# Shaping a minibinder against an aspartyl protease

The target is an aspartyl protease from the TACK group, or possibly one domain of it.

Target sequence: MGIVYIEGLVKWGEKEEKVRFLVDSGATYTVLQRNVWERLGLTPKRTVELVLADGSTISRQLSETMIELPPYGQHYSPVILGK

Starting binder: MDEIEKLMKIRKIMAREFLKATKGRDIDFSIAFGEDEFGDKYGYLFFVEFKKEGKEDKYAALFFTPKEIDEYVEDEEKLVEVLDKFFKNVEKKL

Co-folded model of the target and the binder:
Amino acid sequence: MGIVYIEGLVKWGEKEEKVRFLVDSGATYTVLQRNVWERLGLTPKRTVELVLADGSTISRQLSETMIELPPYGQHYSPVILGK
Amino acid sequence: MDEIEKLMKIRKIMAREFLKATKGRDIDFSIAFGEDEFGDKYGYLFFVEFKKEGKEDKYAALFFTPKEIDEYVEDEEKLVEVLDKFFKNVEKKL
Repeated sequence: MGIVYIEGLVKWGEKEEKVRFLVDSGATYTVLQRNVWERLGLTPKRTVELVLADGSTISRQLSETMIELPPYGQHYSPVILGK
Repeated sequence: MDEIEKLMKIRKIMAREFLKATKGRDIDFSIAFGEDEFGDKYGYLFFVEFKKEGKEDKYAALFFTPKEIDEYVEDEEKLVEVLDKFFKNVEKKL
């Protein structure tokens, strides 16, 4: 499985942030670092529990944002809100 | 090697190992990663989604500090051991 790294935009409302994306044929989610999603004004939509290597769980918040990848257009995508 | 290249190598190894572990079992997965904090430590969250038809999607993660990223880039076998244990724990909940 090949992974290509390209620059794109994360957009919300009137704001946008340039982000480097991993283009993965199976990837559904994008992880956004804290300062990026805070500057965009994203708000949490729901919380998910993540199973860790030791079998315990932690929580992270999910949201949605517009992702624009210039050669491929734009689409709404679920995102993991990094702490 | 810059930090992004290291992260991509880790993700590539993860994908390889998860493909081996899910072969023939009708389980799909996706891997995303990015900067995060866990237990007051800065590092990288590798978010993994596992999907099996007719089952609720399962979410899992690995968190690696920059020191661990450097270690795993240099010692791939150690990373594989971590990934094997990780998948076995996730598998119990699939």

Every structure and binding outcome here is a prediction from a modelled interface, not a measurement.

## The binder's strands and third helix

Are Ser30Asn and Glu35Pro, together, good or bad for binding? Good, by prediction. Both lie in the binder's first strand. Position 30 only grazes the target before and after, while Pro35 still rests on the target's Gln33 but lacks the glutamate's hydrogen bond to it. These contacts do not explain the gain. The mutant becomes the parent, the design on which further mutations are made.

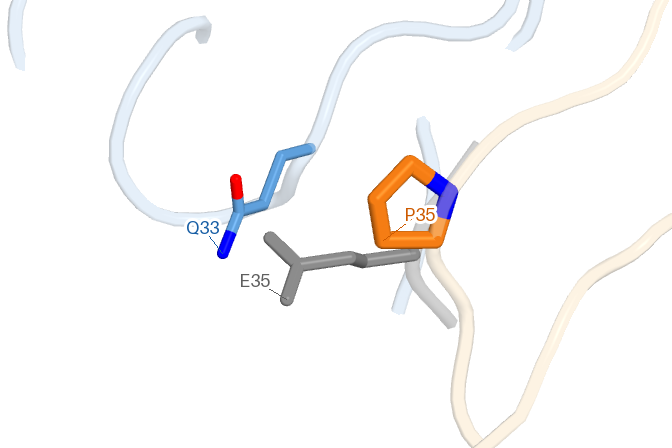
Glu35Pro beside the target's Gln33, with the old side chain in gray, the new one in orange and target residues in blue. The close-ups each come from a single predicted structure, whose polar contacts are dashed; the discussion ignores those that don't recur across predictions.

What does Tyr59Asp do to binding strength? Predicted strength drops steeply. In the binder's third strand, Tyr59 lies against the target's Val48 and Leu50 and pairs its backbone with Val51. The mutant cannot be placed confidently, probably because a short, charged side chain covers that greasy surface poorly. The parent stays.

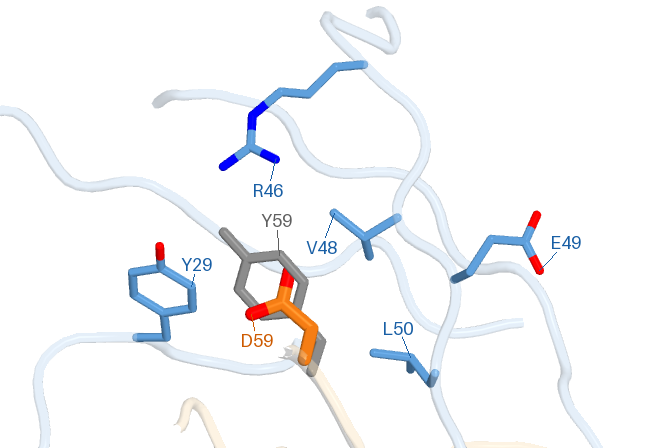
Tyr59Asp with the target's Tyr29, Arg46, Val48, Glu49 and Leu50.

Do Ala32Asp, Gly34Asp and Phe86Tyr leave binding intact? No, they are predicted to impair it severely, and no reliable complex emerges. In the parent's first strand, Ala32 touches the target's Tyr29 and Gly34 skims Val31; Phe86, in the third helix, meets the target's Leu52 and Ala53. Burying new charges or a hydroxyl could be costly, but the blame cannot be divided.

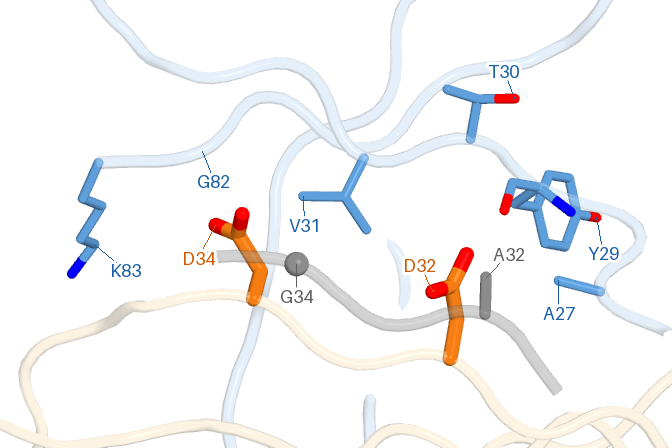
Ala32Asp and Gly34Asp near the target's Tyr29, Thr30 and Val31.

How does binding fare with Ala61Thr and Phe86Arg? Far worse in the model, with no dependable pose. The binder's Ala61, in the third strand, sits on the target's Leu50 and bonds through its backbone to Val51. Threonine may crowd that pairing, or arginine's charge may be unwelcome beside the target's Leu52 and Ala53. Neither is kept.

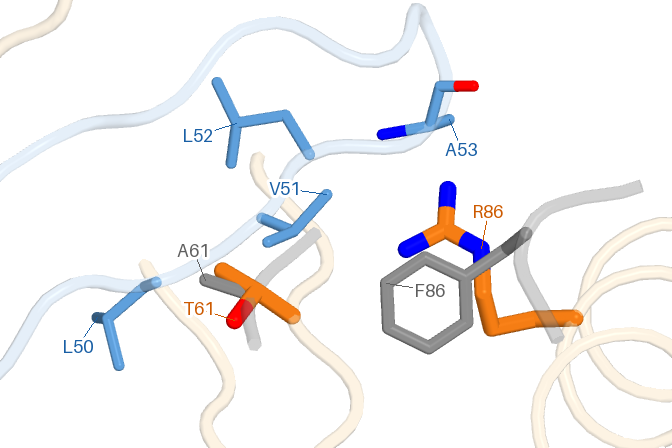
Ala61Thr and Phe86Arg along the target's Leu50, Val51, Leu52 and Ala53.

Should we worry that Pro35Asn, Phe47Gln and Ala61Trp might wreck binding? Yes, it is predicted to worsen greatly, and the binder's position becomes uncertain. Phe47, in the binder's second strand, covers the target's Tyr29, Leu50 and Ile80, a hydrophobic patch that glutamine may suit badly. Tryptophan could overfill the space by the target's Leu50, and the proline against its Gln33 is gone too. Any of these could be responsible.

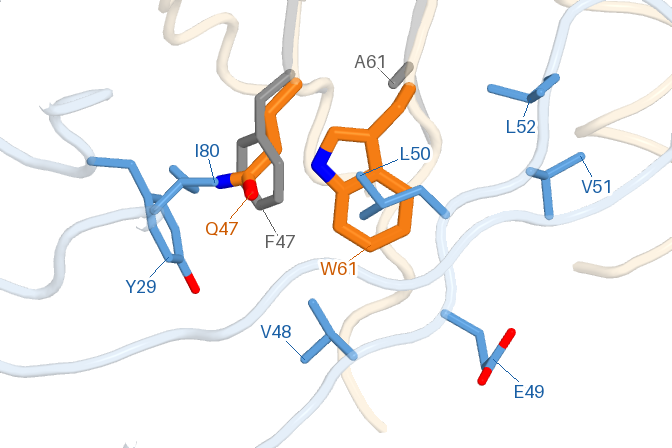
Ala61Trp and Phe47Gln laid onto the parent's pose, near the target's Tyr29, Leu50, Val51 and Ile80.

Do Met8Val, Phe47Leu and Tyr59Asn hurt or help? They hurt predicted binding. In the binder's first helix, Val8 loses methionine's hold on the target's Ile3 and Leu22. Leu47 keeps phenylalanine's partners, while Asn59 retains the backbone pairing and the target's Val48 but lets go of Leu50. Lost hydrophobic cover plausibly outweighs new hydrogen bonds elsewhere, and the parent stands.

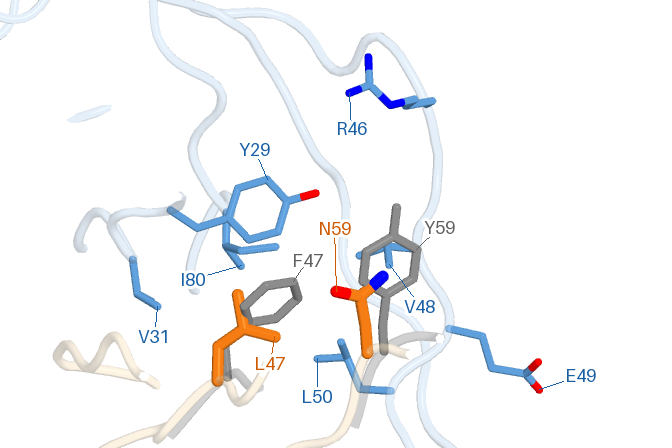
Tyr59Asn and Phe47Leu with the target's Tyr29, Val48, Leu50 and Ile80.

Is Asn89Trp good or bad for binding? Very bad, according to the model, which finds no convincing arrangement. From the binder's third helix, Asn89 hydrogen-bonds to the backbone of the target's Ala53 and nestles against Gly55. A bulky indole probably cannot reproduce that close polar fit, so asparagine remains.

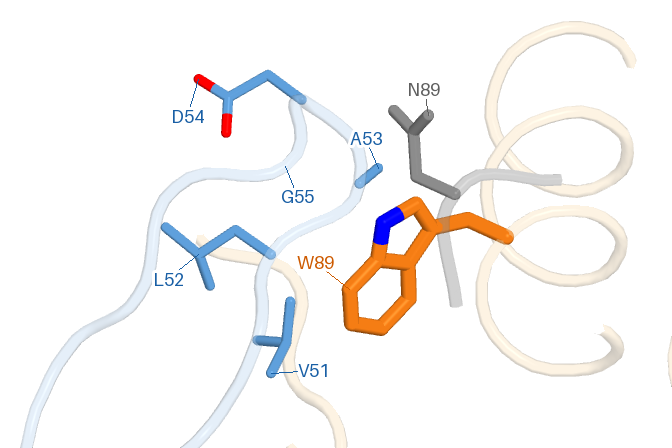
Asn89Trp at the target's Ala53, Asp54 and Gly55.

What impact does Phe47Met have on binding strength? The computed strength decreases. Methionine still reaches the target's Tyr29, Leu50 and Ile80, but elsewhere the binder's Glu37 loses its backbone bond to the target's Lys83, and the third helix loses contact with the target's Gly55 and some with Val51. The flexible side chain may seat the binder differently. It is dropped.

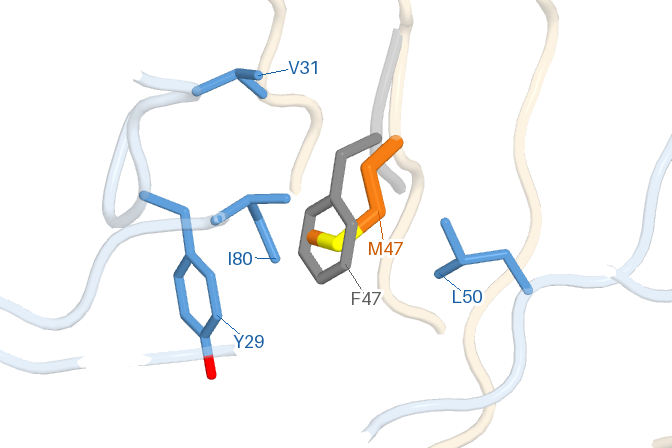
Phe47Met among the target's Tyr29, Val31, Leu50 and Ile80.

Does Phe86Val leave binding intact? Yes, and it is predicted to improve it. Valine keeps the target's Ala53 but gives up Leu52, and a few nearby contacts go too. In exchange, the binder's Asn89 gains a hydrogen bond to the target's Leu52 backbone, and its Asn30 gains one to the target's Thr28. A smaller nonpolar residue may let the helix settle more favorably. Val86 is carried forward.

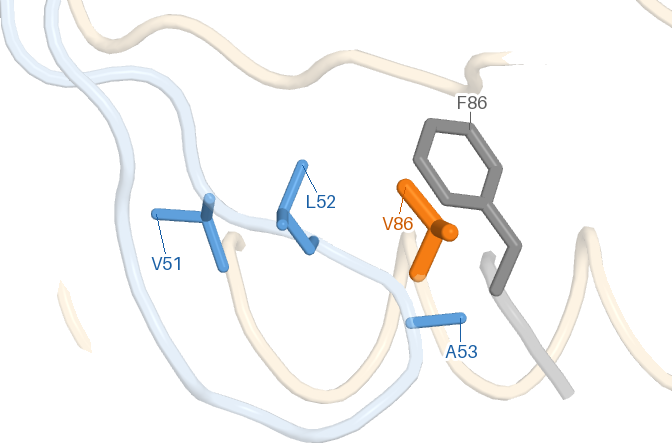
Phe86Val beside the target's Val51, Leu52 and Ala53.

## The first strand and its loop

How would you characterise binding with Phe33Val? Essentially unchanged in the prediction. The binder's Phe33 leans on the target's Leu22, whereas valine only brushes Ile3, Leu22 and Val31. The nearby loop loosens from the target's Lys83 but picks up Gly82. The ring seems dispensable here, though with no gain the parent keeps it.

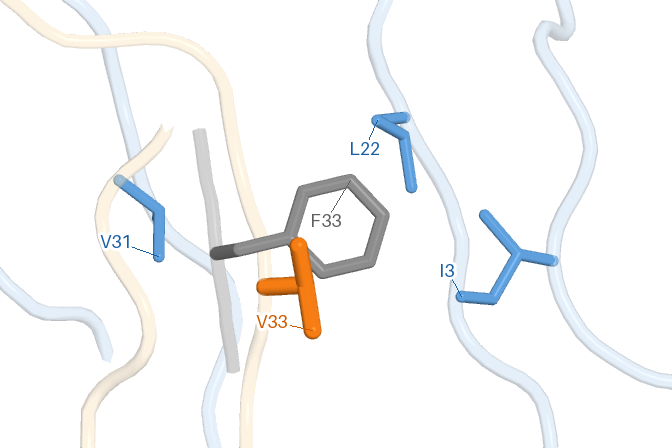
Phe33Val facing the target's Ile3, Leu22 and Val31.

Is there reason to fear Glu37Asn? No, it should enhance binding, the model suggests. This binder loop residue keeps its backbone bonds to the target's Arg60 and Lys83, and the new amide adds a hydrogen bond to the Lys83 backbone. The binder's Asp36 also comes against the target's Gly82. A short, neutral side chain apparently suits this spot, and Asn37 joins the parent.

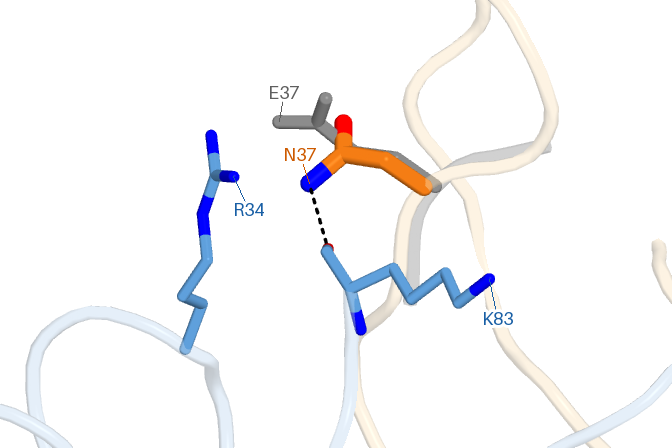
Glu37Asn near the target's Arg34 and Lys83.

## The helices

Do Ile4Glu, Val82Glu and Lys93Arg help or hurt? They help, as computed, and all are kept. In the binder's first helix, Glu4 still lies on the target's Tyr5, now bonds to it through the backbone, and forms a salt bridge with Arg20. In the third helix, position 82 still hardly meets the target's Ala53, and Arg93 rests on Val51 as lysine did. The charge pair is a tempting explanation, but Glu4 is never tested alone.

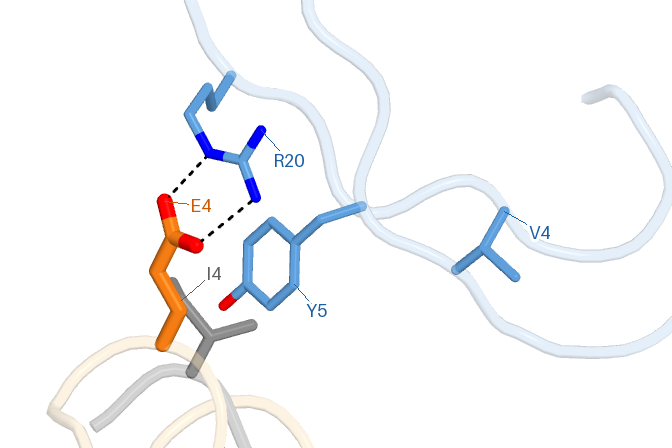
Ile4Glu with the target's Val4, Tyr5 and Arg20.

Good or bad for binding: Arg11Tyr? Good, in the model. Arg11, in the binder's first helix, touches the target's Leu22 and forms a salt bridge with Asp24. Tyrosine trades that bridge for a hydrogen bond and spreads across the target's Ile3, Leu22 and Asp24. A ring with a polar tip seems to match this mixed surface, and the mutant becomes the parent.

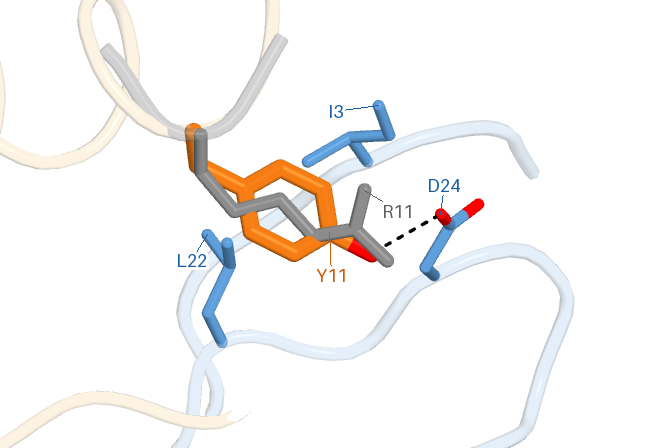
Arg11Tyr against the target's Ile3, Leu22 and Asp24.

## Across the sheet and loop

What happens to binding strength with Asn30Val, Pro35Met and Asp36Glu? It is predicted to fall sharply. Locally little is lost: the binder's Val30 still meets the target's Tyr29, Met35 meets Gln33, and Glu36 preserves the salt bridge to Arg60. But backbone hydrogen bonds vanish from the binder's Glu4, Phe33 and Asn37 to the target's Tyr5, Val31 and Arg60, respectively. The combination may shift the main chain out of alignment, and it is discarded.

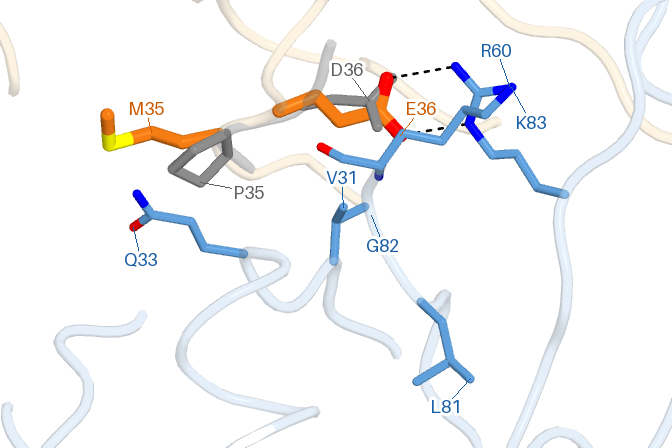
Asp36Glu and Pro35Met near the target's Gln33, Arg60, Gly82 and Lys83.

Does Tyr59Asp leave binding intact in the present parent? No, predicted binding suffers badly, and again there is no trustworthy pose. The binder's Tyr59 now hydrogen-bonds to the target's Arg46 as well as covering Val48 and Leu50. Even with that positive charge nearby, aspartate apparently cannot replace the ring.

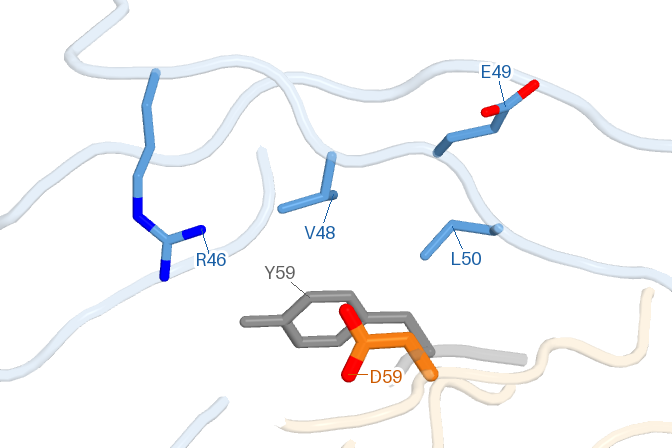
Tyr59Asp with the target's Arg46, Val48, Glu49 and Leu50.

What is the outcome of Asn30Met with Phe47Val? Improved binding is predicted, and both are adopted. Met30 lies on the target's Tyr29, as asparagine did. Val47 keeps the target's Leu50 and Ile80 but releases Tyr29 and Leu62. Meanwhile the binder's Glu49 gains a hydrogen bond to the target's Tyr29, and its Val86 reaches the target's Leu52. Compact valine may allow a better fit, although methionine could equally deserve the credit.

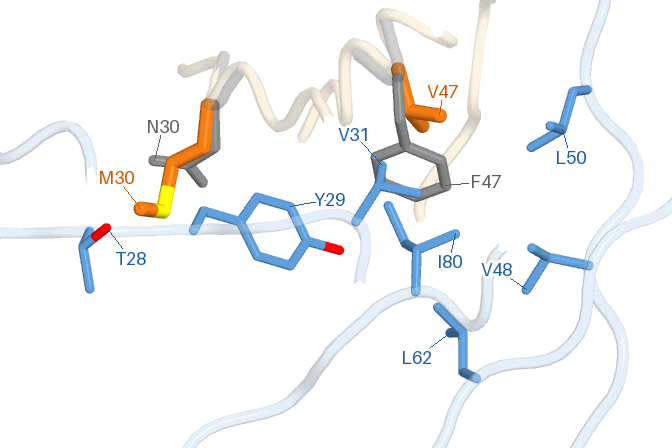
Phe47Val and Asn30Met around the target's Tyr29, Leu50, Leu62 and Ile80.

Should Asp36Ala with Arg93Ala worry us? Yes, binding is expected to deteriorate heavily, and the modelled complex is unreliable. The binder's Asp36 forms a salt bridge with the target's Arg60 and bonds to the Lys83 backbone, while its Arg93 lies on the target's Val51. Alanine offers neither charge nor reach, so either loss may matter. The parent is retained.

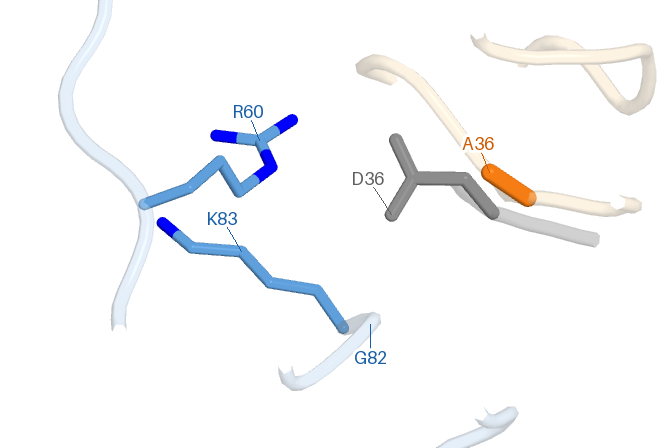
Asp36Ala beside the target's Arg60, Gly82 and Lys83.

## What this target asks of a binder

The best design is the Asn30Met and Phe47Val mutant, predicted to bind far better than the start, with a confidently modelled interface. It also carries Ile4Glu, Arg11Tyr, Glu35Pro, Glu37Asn, Val82Glu, Phe86Val and Lys93Arg.

Final binder: MDEEEKLMKIYKIMAREFLKATKGRDIDFMIAFGPDNFGDKYGYLFVVEFKKEGKEDKYAALFFTPKEIDEYVEDEEKLVEELDKVFKNVEKRL

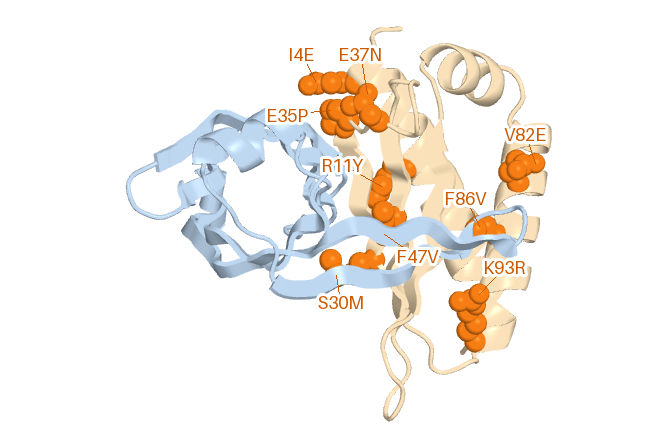
The final complex, with the target in pale blue, the binder in pale orange and side chains that differ from the start as orange spheres.

The predictions favor a binder strand paired with the target's Val51, with tyrosine at binder position 59 covering the target's Val48 and Leu50, and a small alanine at 61. Position 47 does best with a nonpolar residue over the target's Leu50 and Ile80, though size alone does not predict which: valine succeeds alongside Met30, while methionine falls short of phenylalanine.

Around this core, they favor small, nonpolar Val86 by the target's Ala53, and Asn89 and Asn37 as compact amides bonding to target backbone. The best design also sets Asp36 and Glu4 opposite the target's Arg60 and Arg20, and Met8 and Tyr11 over its Ile3 and Leu22, with the tyrosine hydroxyl suited to its Asp24.

The clearest things to avoid are aspartate at binder position 59 and tryptophan at 89. On evidence from combined mutations only, the predictions also discourage charges at 32, 34 and 86, extra bulk at 61, and trimming 36 and 93 to alanine.